Scientist: One arginine on a helix of the target, a DUF6475 domain-containing protein from Caudoviricetes, meets aromatic, aliphatic, amide and acidic residues of our 86-residue minibinder.

The target sequence is: MIDQDKAAFRDMMMAAGEVYGREITKPLLQMYFAALTQASIEQVQEAMMAHMQNPDSGQFFPKPADLIKQMIGTTKQQDAAIEDKAAIAWACIERDIRRIGSYGTLKLDDKQALATVKAMGGWQSICQTEISKMEWKRKEFIRMYETFERMPLDALPSSLPGLVELSEVKRSGPVALNNLALGLAKWKGRNDGE

The starting binder is: SNKEKEESMANLYKIFESLLDPSKVNLSLEEILEILKKASPSLVFQVGEKLLNDPKYAGDEEAKFIIEVMQDIAIVVAKIIQKAQQ

Predicted structure:
């Protein structure tokens, strides 16, 4: 979506809010626009209609992940396969916590599992999880893995145009946006302590 | 550090309050995204667990919805950062 789509997006979200009895505040609207910025306004509108027509999840106002799922168009069979992949990936992670520990190098064939562990704060952080909190860590992994699997990298824009100036974009060109994205990535990598 | 983690958690509580009731706390989108970039998805999930276990929000469906929206946004931000590192 582009800045010209903001009015149409707002109108769609306000209409959906009326259907579900939810007030759509400006901060909420802006956060949804940011999460969906890589999709066209038509794709987002079609996803909203498909969500509303879903007899299981369509009873509730859609979260950003619900709309992303509709835009990707995963079938029930694909969703079940993604859930199975996530469960298998976690079983491998949990085994390796015991087998390798935090001093070992985590090596998995599943690159998405490695990316999920990194997003959760890295291998050492997962290994230091208290036993009483492990089920919460599993739930976090499963939800993040499944969302990452539904959002393939090539389906997202290569730049971060919405991360810095979603509501006040001066056209400074692709180079300025890429430099900000690279600076953010370097800053994040330094602070993760891997 | 514990101090940086505590500051990030305090800022995530402000995001939650801003999304739940923007008349009380008024954060810009840029401020919210900067906080989410620093906090990591794991910290957003930890804050969500603490909020849902807080007696103030026990059984509060609106609070649950806001927490889940924050968690979805944090995952999207993490995916974008992951792509930018390639």
């Amino acid at each position: 979506m582009i800045d010209q789509d903001k009015a149409a997006f707002r109108d769609m979200m306000m209409a959906a809010g009326e259907v579900y009895g939810r007030e759509i505040t400006k901060p909420l609207l802006q956060m949804y626009f940011a999460a969906l910025t890589q999709a066209s306004i038509e794709q987002v509108q079609e996803a909203m209609m498909a969500h509303m027509q879903n007899p299981d999840s369509g009873q509730f106002f859609p979260k950003p992940a619900d709309l992303i799922k509709q835009m990707i168009g995963t079938t029930k069979q694909q969703d079940a396969a993604i859930e199975d992949k996530a469960a298998i990936a976690w079983a491998c992670i949990e085994r390796d916590i015991r087998r390798i520990g935090s001093y070992g190098t985590l090596k998995l064939d599943d690159k998405q599992a490695l990316a999920t562990v990194k997003a959760m704060g890295g291998w050492q952080s997962i290994c230091q999880t208290e036993i009483s909190k492990m089920e919460w860590k599993r739930k976090e992994f499963i939800r993040m893995y499944e969302t990452f699997e539904r959002m393939p990298l090539d389906a997202l824009p290569s730049s971060l145009p919405g991360l810095v100036e979603l509501s006040e974009v001066k056209r400074s060109g692709p180079v300025a946006l890429n430099n900000l994205a690279l600076g953010l990535a370097k800053w994040k990598g330094r602070n993760d302590g891997e | 550090s514990n101090k940086e983690k505590e500051e990030s958690m305090a800022n995530l509580y402000k995001i939650f309050e801003s999304l739940l009731d923007p008349s009380k706390v008024n954060l810009s989108l840029e401020e919210i995204l900067e906080i989410l970039k620093k906090a990591s998805p794991s910290l957003v999930f930890q804050v969500g667990e603490k909020l849902l276990n807080d007696p103030k929000y026990a059984g509060d469906e609106e609070a649950k919805f806001i927490i889940e929206v924050m968690q979805d946004i944090a995952i999207v931000v993490a995916k974008i950062i992951q792509k930018a590192q390639q």

How does the binder sit there?

Colleague: That is target Arg143. Binder helix 4 runs across it, helix 3 lies alongside, and helices 1 and 2 cover the region of target Pro27 and Met31. Every structure and effect in this ranked series is computed, with no experiment to confirm it. Each candidate makes swaps in the baseline, the best binder so far.

Scientist: What does p.Gln82Met do?

Colleague: The predicted effect is neutral, so the baseline stays. On helix 4, Gln82 only grazes the target, whereas methionine rests against target Ala115, Lys118, Ala119 and Phe148 in a shifted pose. The added contact brings no evident benefit.

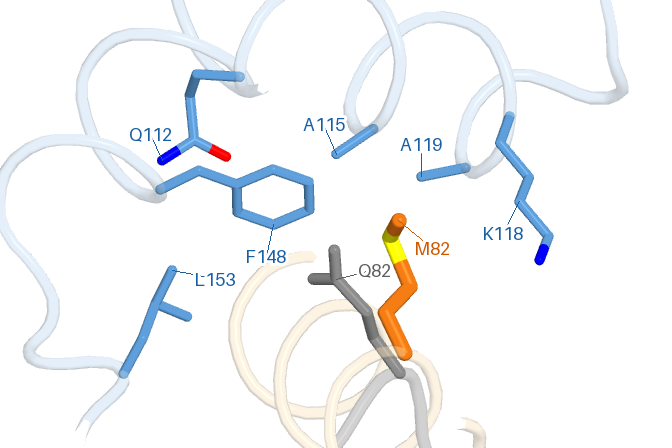
The swap p.Gln82Met, old side chain gray and new orange, beside target Ala115, Lys118, Ala119 and Phe148 in blue. Dashes in these pictures mark polar contacts in a single prediction; the text follows the consensus of the predictions, so the two can differ.

Scientist: And p.Leu33Gly with p.Ile75Arg?

Colleague: A large predicted loss, with no reliable pose. Binder Ile75 lies against target Arg143, Met144, Thr147 and Phe148, where arginine would bring like charges together. Binder Leu33 hardly reaches the target, but glycine could destabilize helix 2. Either swap might be responsible.

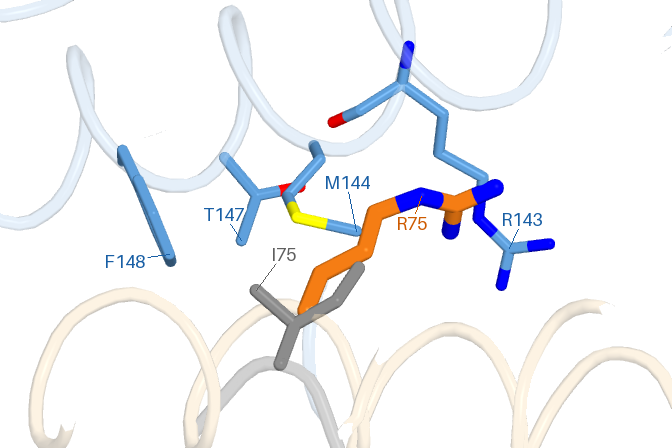
The swap p.Ile75Arg, laid onto the baseline pose, with target Arg143, Met144, Thr147 and Phe148.

Scientist: How does p.Ile73Val fare?

Colleague: Predicted affinity increases greatly, making this the baseline. Isoleucine on helix 4 touches target Met31 and Pro64; valine keeps only Met31. The pose shifts, binder Leu19 gains target Leu28, and binder Lys79 and Lys83 each lose a hydrogen bond to the target backbone. Perhaps the smaller side chain lets the helix settle more comfortably.

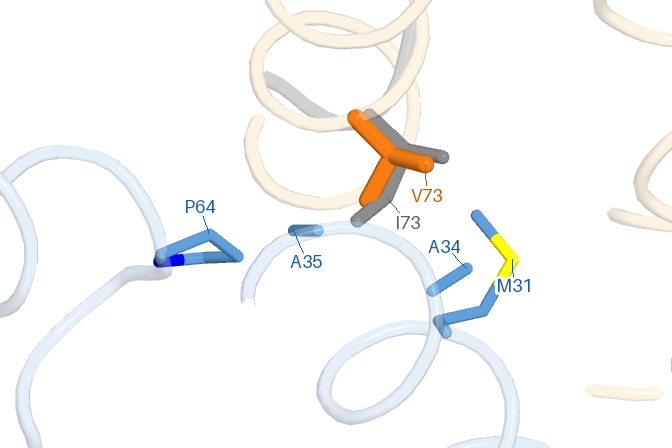
The swap p.Ile73Val near target Met31, Ala34, Ala35 and Pro64.

Scientist: What about p.Phe45Tyr?

Colleague: Predicted affinity is essentially unchanged, and phenylalanine stays. Either ring on helix 3 lies against target Glu140, Arg143 and Met144. The hydroxyl adds no hydrogen bond, and binder Gln71 loses its hold on target Arg143.

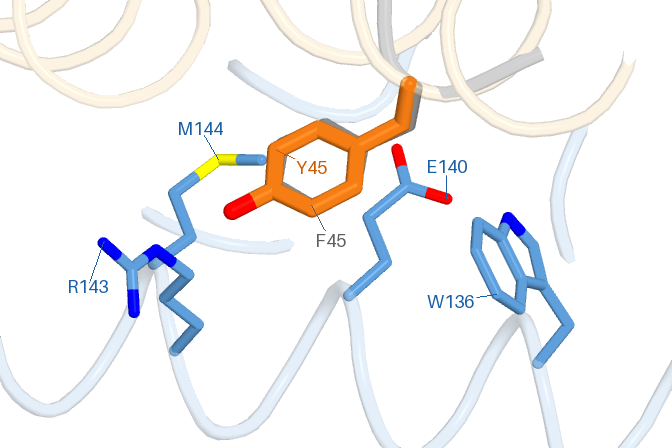
The swap p.Phe45Tyr beside target Trp136, Glu140, Arg143 and Met144.

Scientist: And p.Glu68Tyr?

Colleague: It is disfavored by the calculation. This helix 4 position still touches target Lys63 and Arg143 and keeps its backbone hydrogen bond to the latter, but neutral tyrosine gives up the salt bridge to Lys63, which probably explains the cost. Binder Phe65 also loses contact with that lysine.

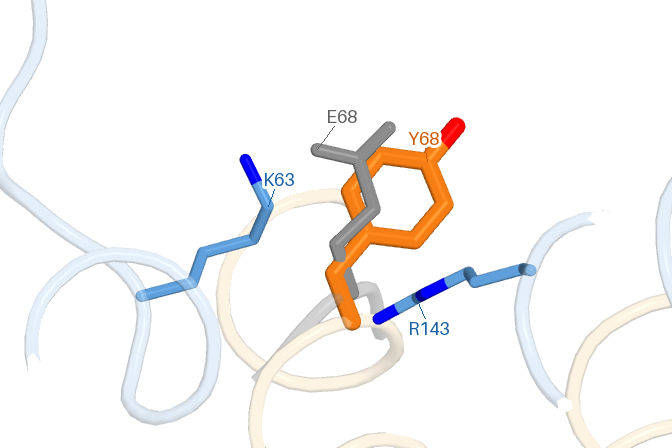
The swap p.Glu68Tyr with target Lys63 and Arg143.

Scientist: What comes of p.Leu19Tyr with p.Gln71Asp?

Colleague: The predicted effect is strongly negative. On helix 1, tyrosine retains leucine's contacts with target Pro27, Leu28 and Met31 and adds a hydrogen bond to the Pro27 backbone. On helix 4, aspartate replaces glutamine's hydrogen bond to target Arg143 with a salt bridge. Binder Pro22 loses target Thr25, but the contacts hardly explain such a drop.

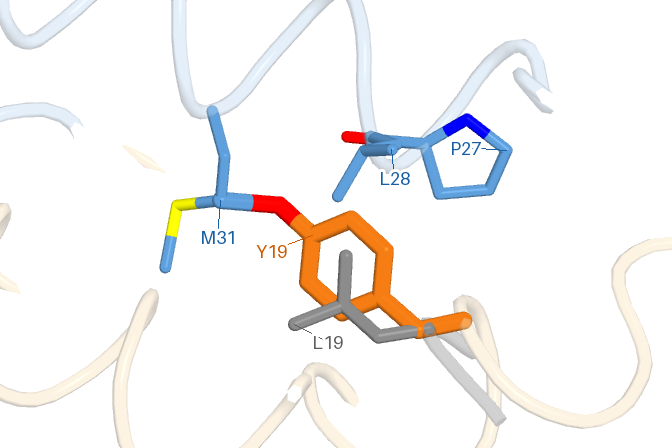
The swap p.Leu19Tyr near target Pro27, Leu28 and Met31.

Scientist: How about p.Phe45Glu with p.Ile80Gln?

Colleague: A predicted gain, and both enter the baseline. Binder Glu45 gives up the ring's contact with target Met144, stays against Glu140 and forms a salt bridge with Arg143. On helix 4, Ile80 presses on target Gln38, while glutamine only brushes that area. Charge pairing or a more polar edge could help; the effects aren't separated.

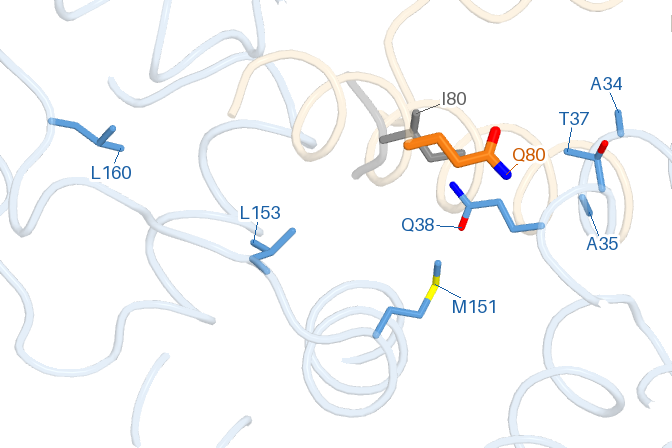
The swap p.Ile80Gln beside target Ala34, Thr37 and Gln38.

Scientist: And p.Glu45Phe with p.Lys79His?

Colleague: The calculation favors this candidate, which becomes the baseline. The restored ring trades the salt bridge for packing against target Arg143. Histidine on helix 4 keeps lysine's contacts with target Phe148, Met151 and Leu153, and hydrogen bonds to the backbone of Met151 but no longer Phe148. A mostly neutral ring may suit that nonpolar patch, though neither swap earns the credit alone.

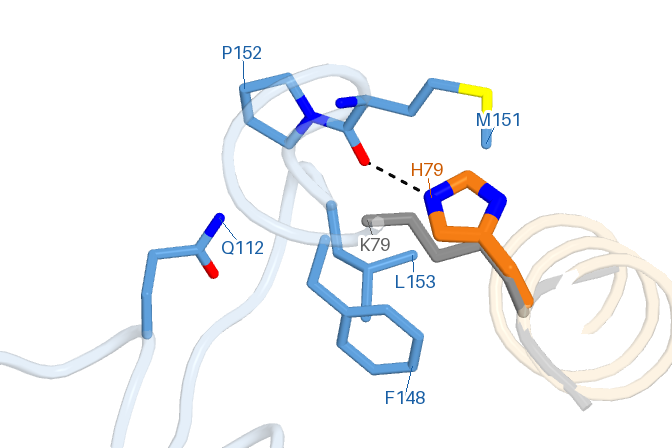
The swap p.Lys79His with target Phe148, Met151 and Leu153.

Scientist: What do p.Val73Leu and p.Lys83Ala do together?

Colleague: Predicted affinity decreases sharply. Valine touches target Met31 and Ala35, leucine instead meets Ala34 and Ala35, and alanine nearly loses lysine's contact with target Leu153. The pose shifts, and helix 1 loses contacts with target Pro27, Leu28 and Met31. This fits a preference for a small residue at binder position 73, but the lysine may matter too.

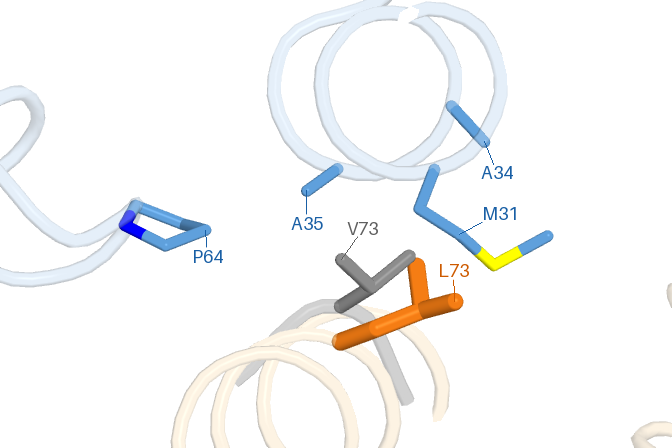
The swap p.Val73Leu near target Met31, Ala34, Ala35 and Pro64.

Scientist: And p.Phe65Tyr with p.Val69Glu?

Colleague: They are heavily disfavored by the calculation, and the binder cannot be placed with confidence. In the baseline's helix 4, Phe65 lies against target Arg22, Phe61 and Lys63, and Val69 against target Tyr32 and Pro64. Burying a charge in valine's place is a plausible cause, although the added hydroxyl could contribute.

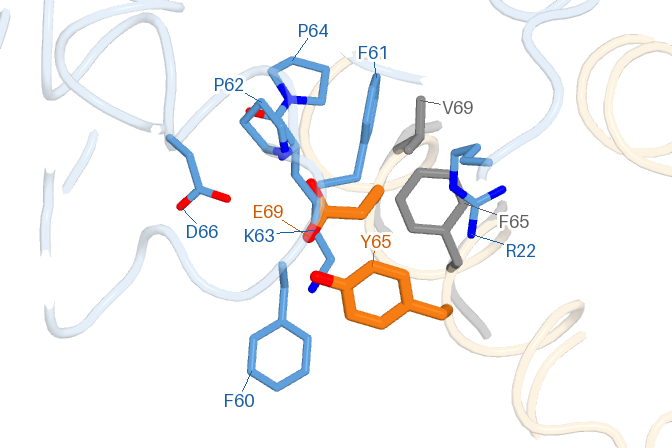
The swaps p.Phe65Tyr and p.Val69Glu, laid onto the baseline pose, with target Arg22, Phe61, Lys63 and Pro64.

Scientist: How does p.Met70Leu with p.Gln71Asp fare?

Colleague: It brings a large predicted loss. Leucine, like methionine, touches target Met31, and aspartate again forms a salt bridge with target Arg143 in place of glutamine's hydrogen bond. Elsewhere, some contacts with target Pro27, Gln30 and Phe33 disappear. Both candidates with Asp71 fare poorly, perhaps because it crowds negative charge beside binder Glu68 and Asp72, but neither isolates it.

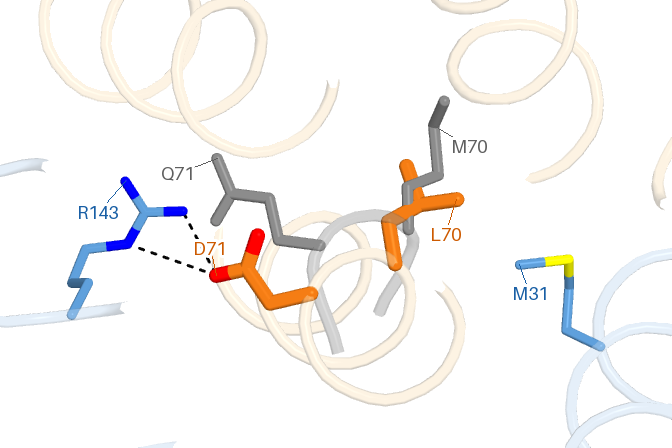
The swaps p.Gln71Asp and p.Met70Leu with target Met31 and Arg143.

Scientist: What about p.Gln71Tyr?

Colleague: The calculation is about indifferent, so glutamine stays. Tyrosine loses the hydrogen bond to target Arg143 but rests against both it and target Trp136. Aromatic packing may offset the missing bond.

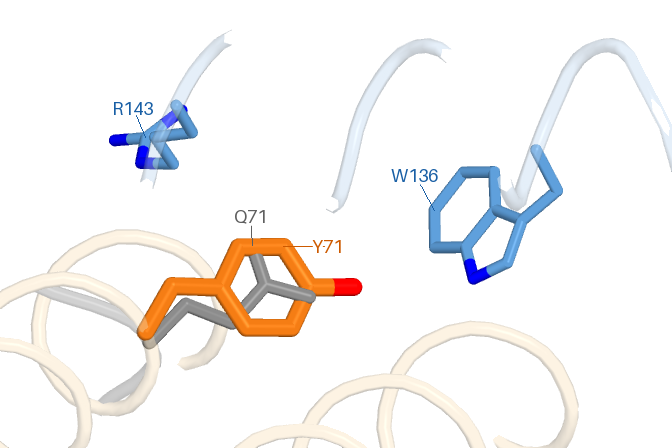
The swap p.Gln71Tyr beside target Trp136 and Arg143.

Scientist: And p.Leu19Tyr with p.Val69Phe?

Colleague: Predicted affinity decreases steeply, leaving no trustworthy pose. Both swaps put rings where aliphatic side chains fit: binder Leu19 against target Pro27, Leu28 and Met31, and binder Val69 against target Tyr32 and Pro64. Crowding at either site could be the reason.

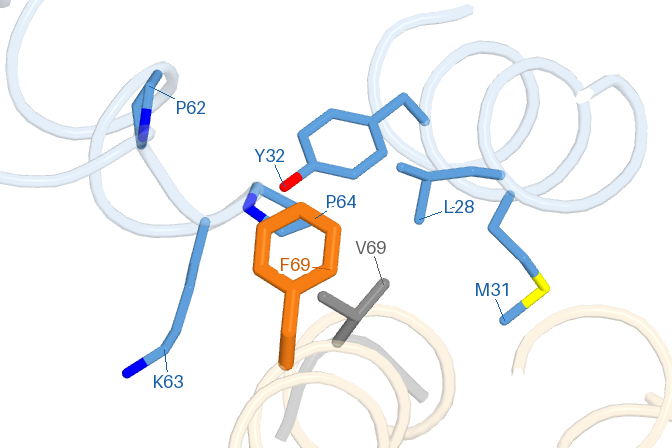
The swap p.Val69Phe, laid onto the baseline pose, near target Leu28, Met31, Tyr32 and Pro64.

Scientist: What does p.Val69Tyr do?

Colleague: Alone, it gives a large predicted loss, again without a dependable pose. Valine's space beside target Tyr32 and Pro64 seems to call for something small and nonpolar, which would also fit the glutamate and phenylalanine candidates.

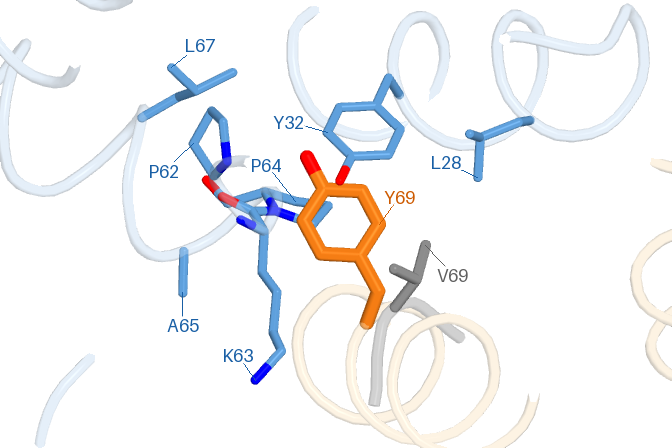
The swap p.Val69Tyr, laid onto the baseline pose, near target Leu28, Tyr32, Pro64 and Leu67.

Scientist: And p.Ser18Tyr with p.Leu36Trp?

Colleague: The predicted effect is negative. Tyrosine on helix 1 keeps serine's contact with target Pro27, while tryptophan on helix 2 keeps target Met31 and also reaches Leu177 and Leu180. The pose shifts: helix 3 gains contacts, but binder Ile15, Leu19 and Pro22 lose target Met31, Leu28 and Thr25, respectively. The added bulk may displace helix 1.

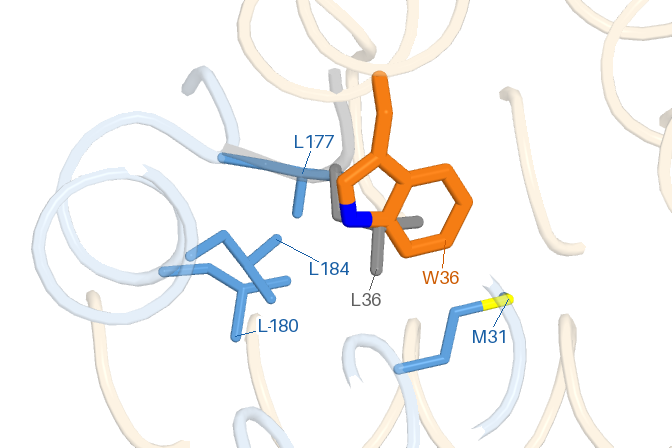
The swap p.Leu36Trp with target Met31, Leu177, Leu180 and Leu184.

Scientist: Which design ranks highest overall?

Colleague: The one carrying p.Ile73Val, p.Lys79His and p.Ile80Gln, with Phe45 restored. It shows a large predicted gain over the start, and its interface is confidently modelled.

Its sequence is: SNKEKEESMANLYKIFESLLDPSKVNLSLEEILEILKKASPSLVFQVGEKLLNDPKYAGDEEAKFIIEVMQDVAIVVAHQIQKAQQ

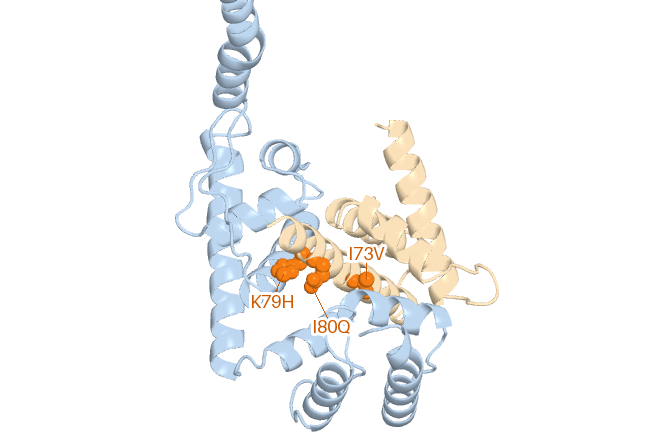
The whole final complex, target pale blue and binder pale orange, with side chains that differ from the start as orange spheres.

Scientist: So what does this target want from a binder?

Colleague: The predictions favor an interface carried by helix 4, with small nonpolar side chains at two positions: Val69 against target Tyr32 and Pro64, and Val73 against target Met31 and Ala35. They also favor an acid at binder position 68, paired with target Lys63.

Support for the rest comes from paired swaps or modelled contacts. Binder Glu62 and Asp72 pair with target Arg22 and Arg143, while binder Phe45, Gln71 and Ile75 surround Arg143; single swaps show tyrosine tolerated at 45 or 71. Binder Leu19 and Phe65 supply nonpolar packing, His79 lies on the patch around target Phe148, and binder position 80 can be polar.

The calculation argues against bulk or charge at binder position 69, anything larger than valine at 73, and losing the acid at 68. More tentatively, it disfavors aspartate at 71, arginine at 75, and large rings at 18, 19 or 36. Extra contacts alone do not ensure a predicted gain.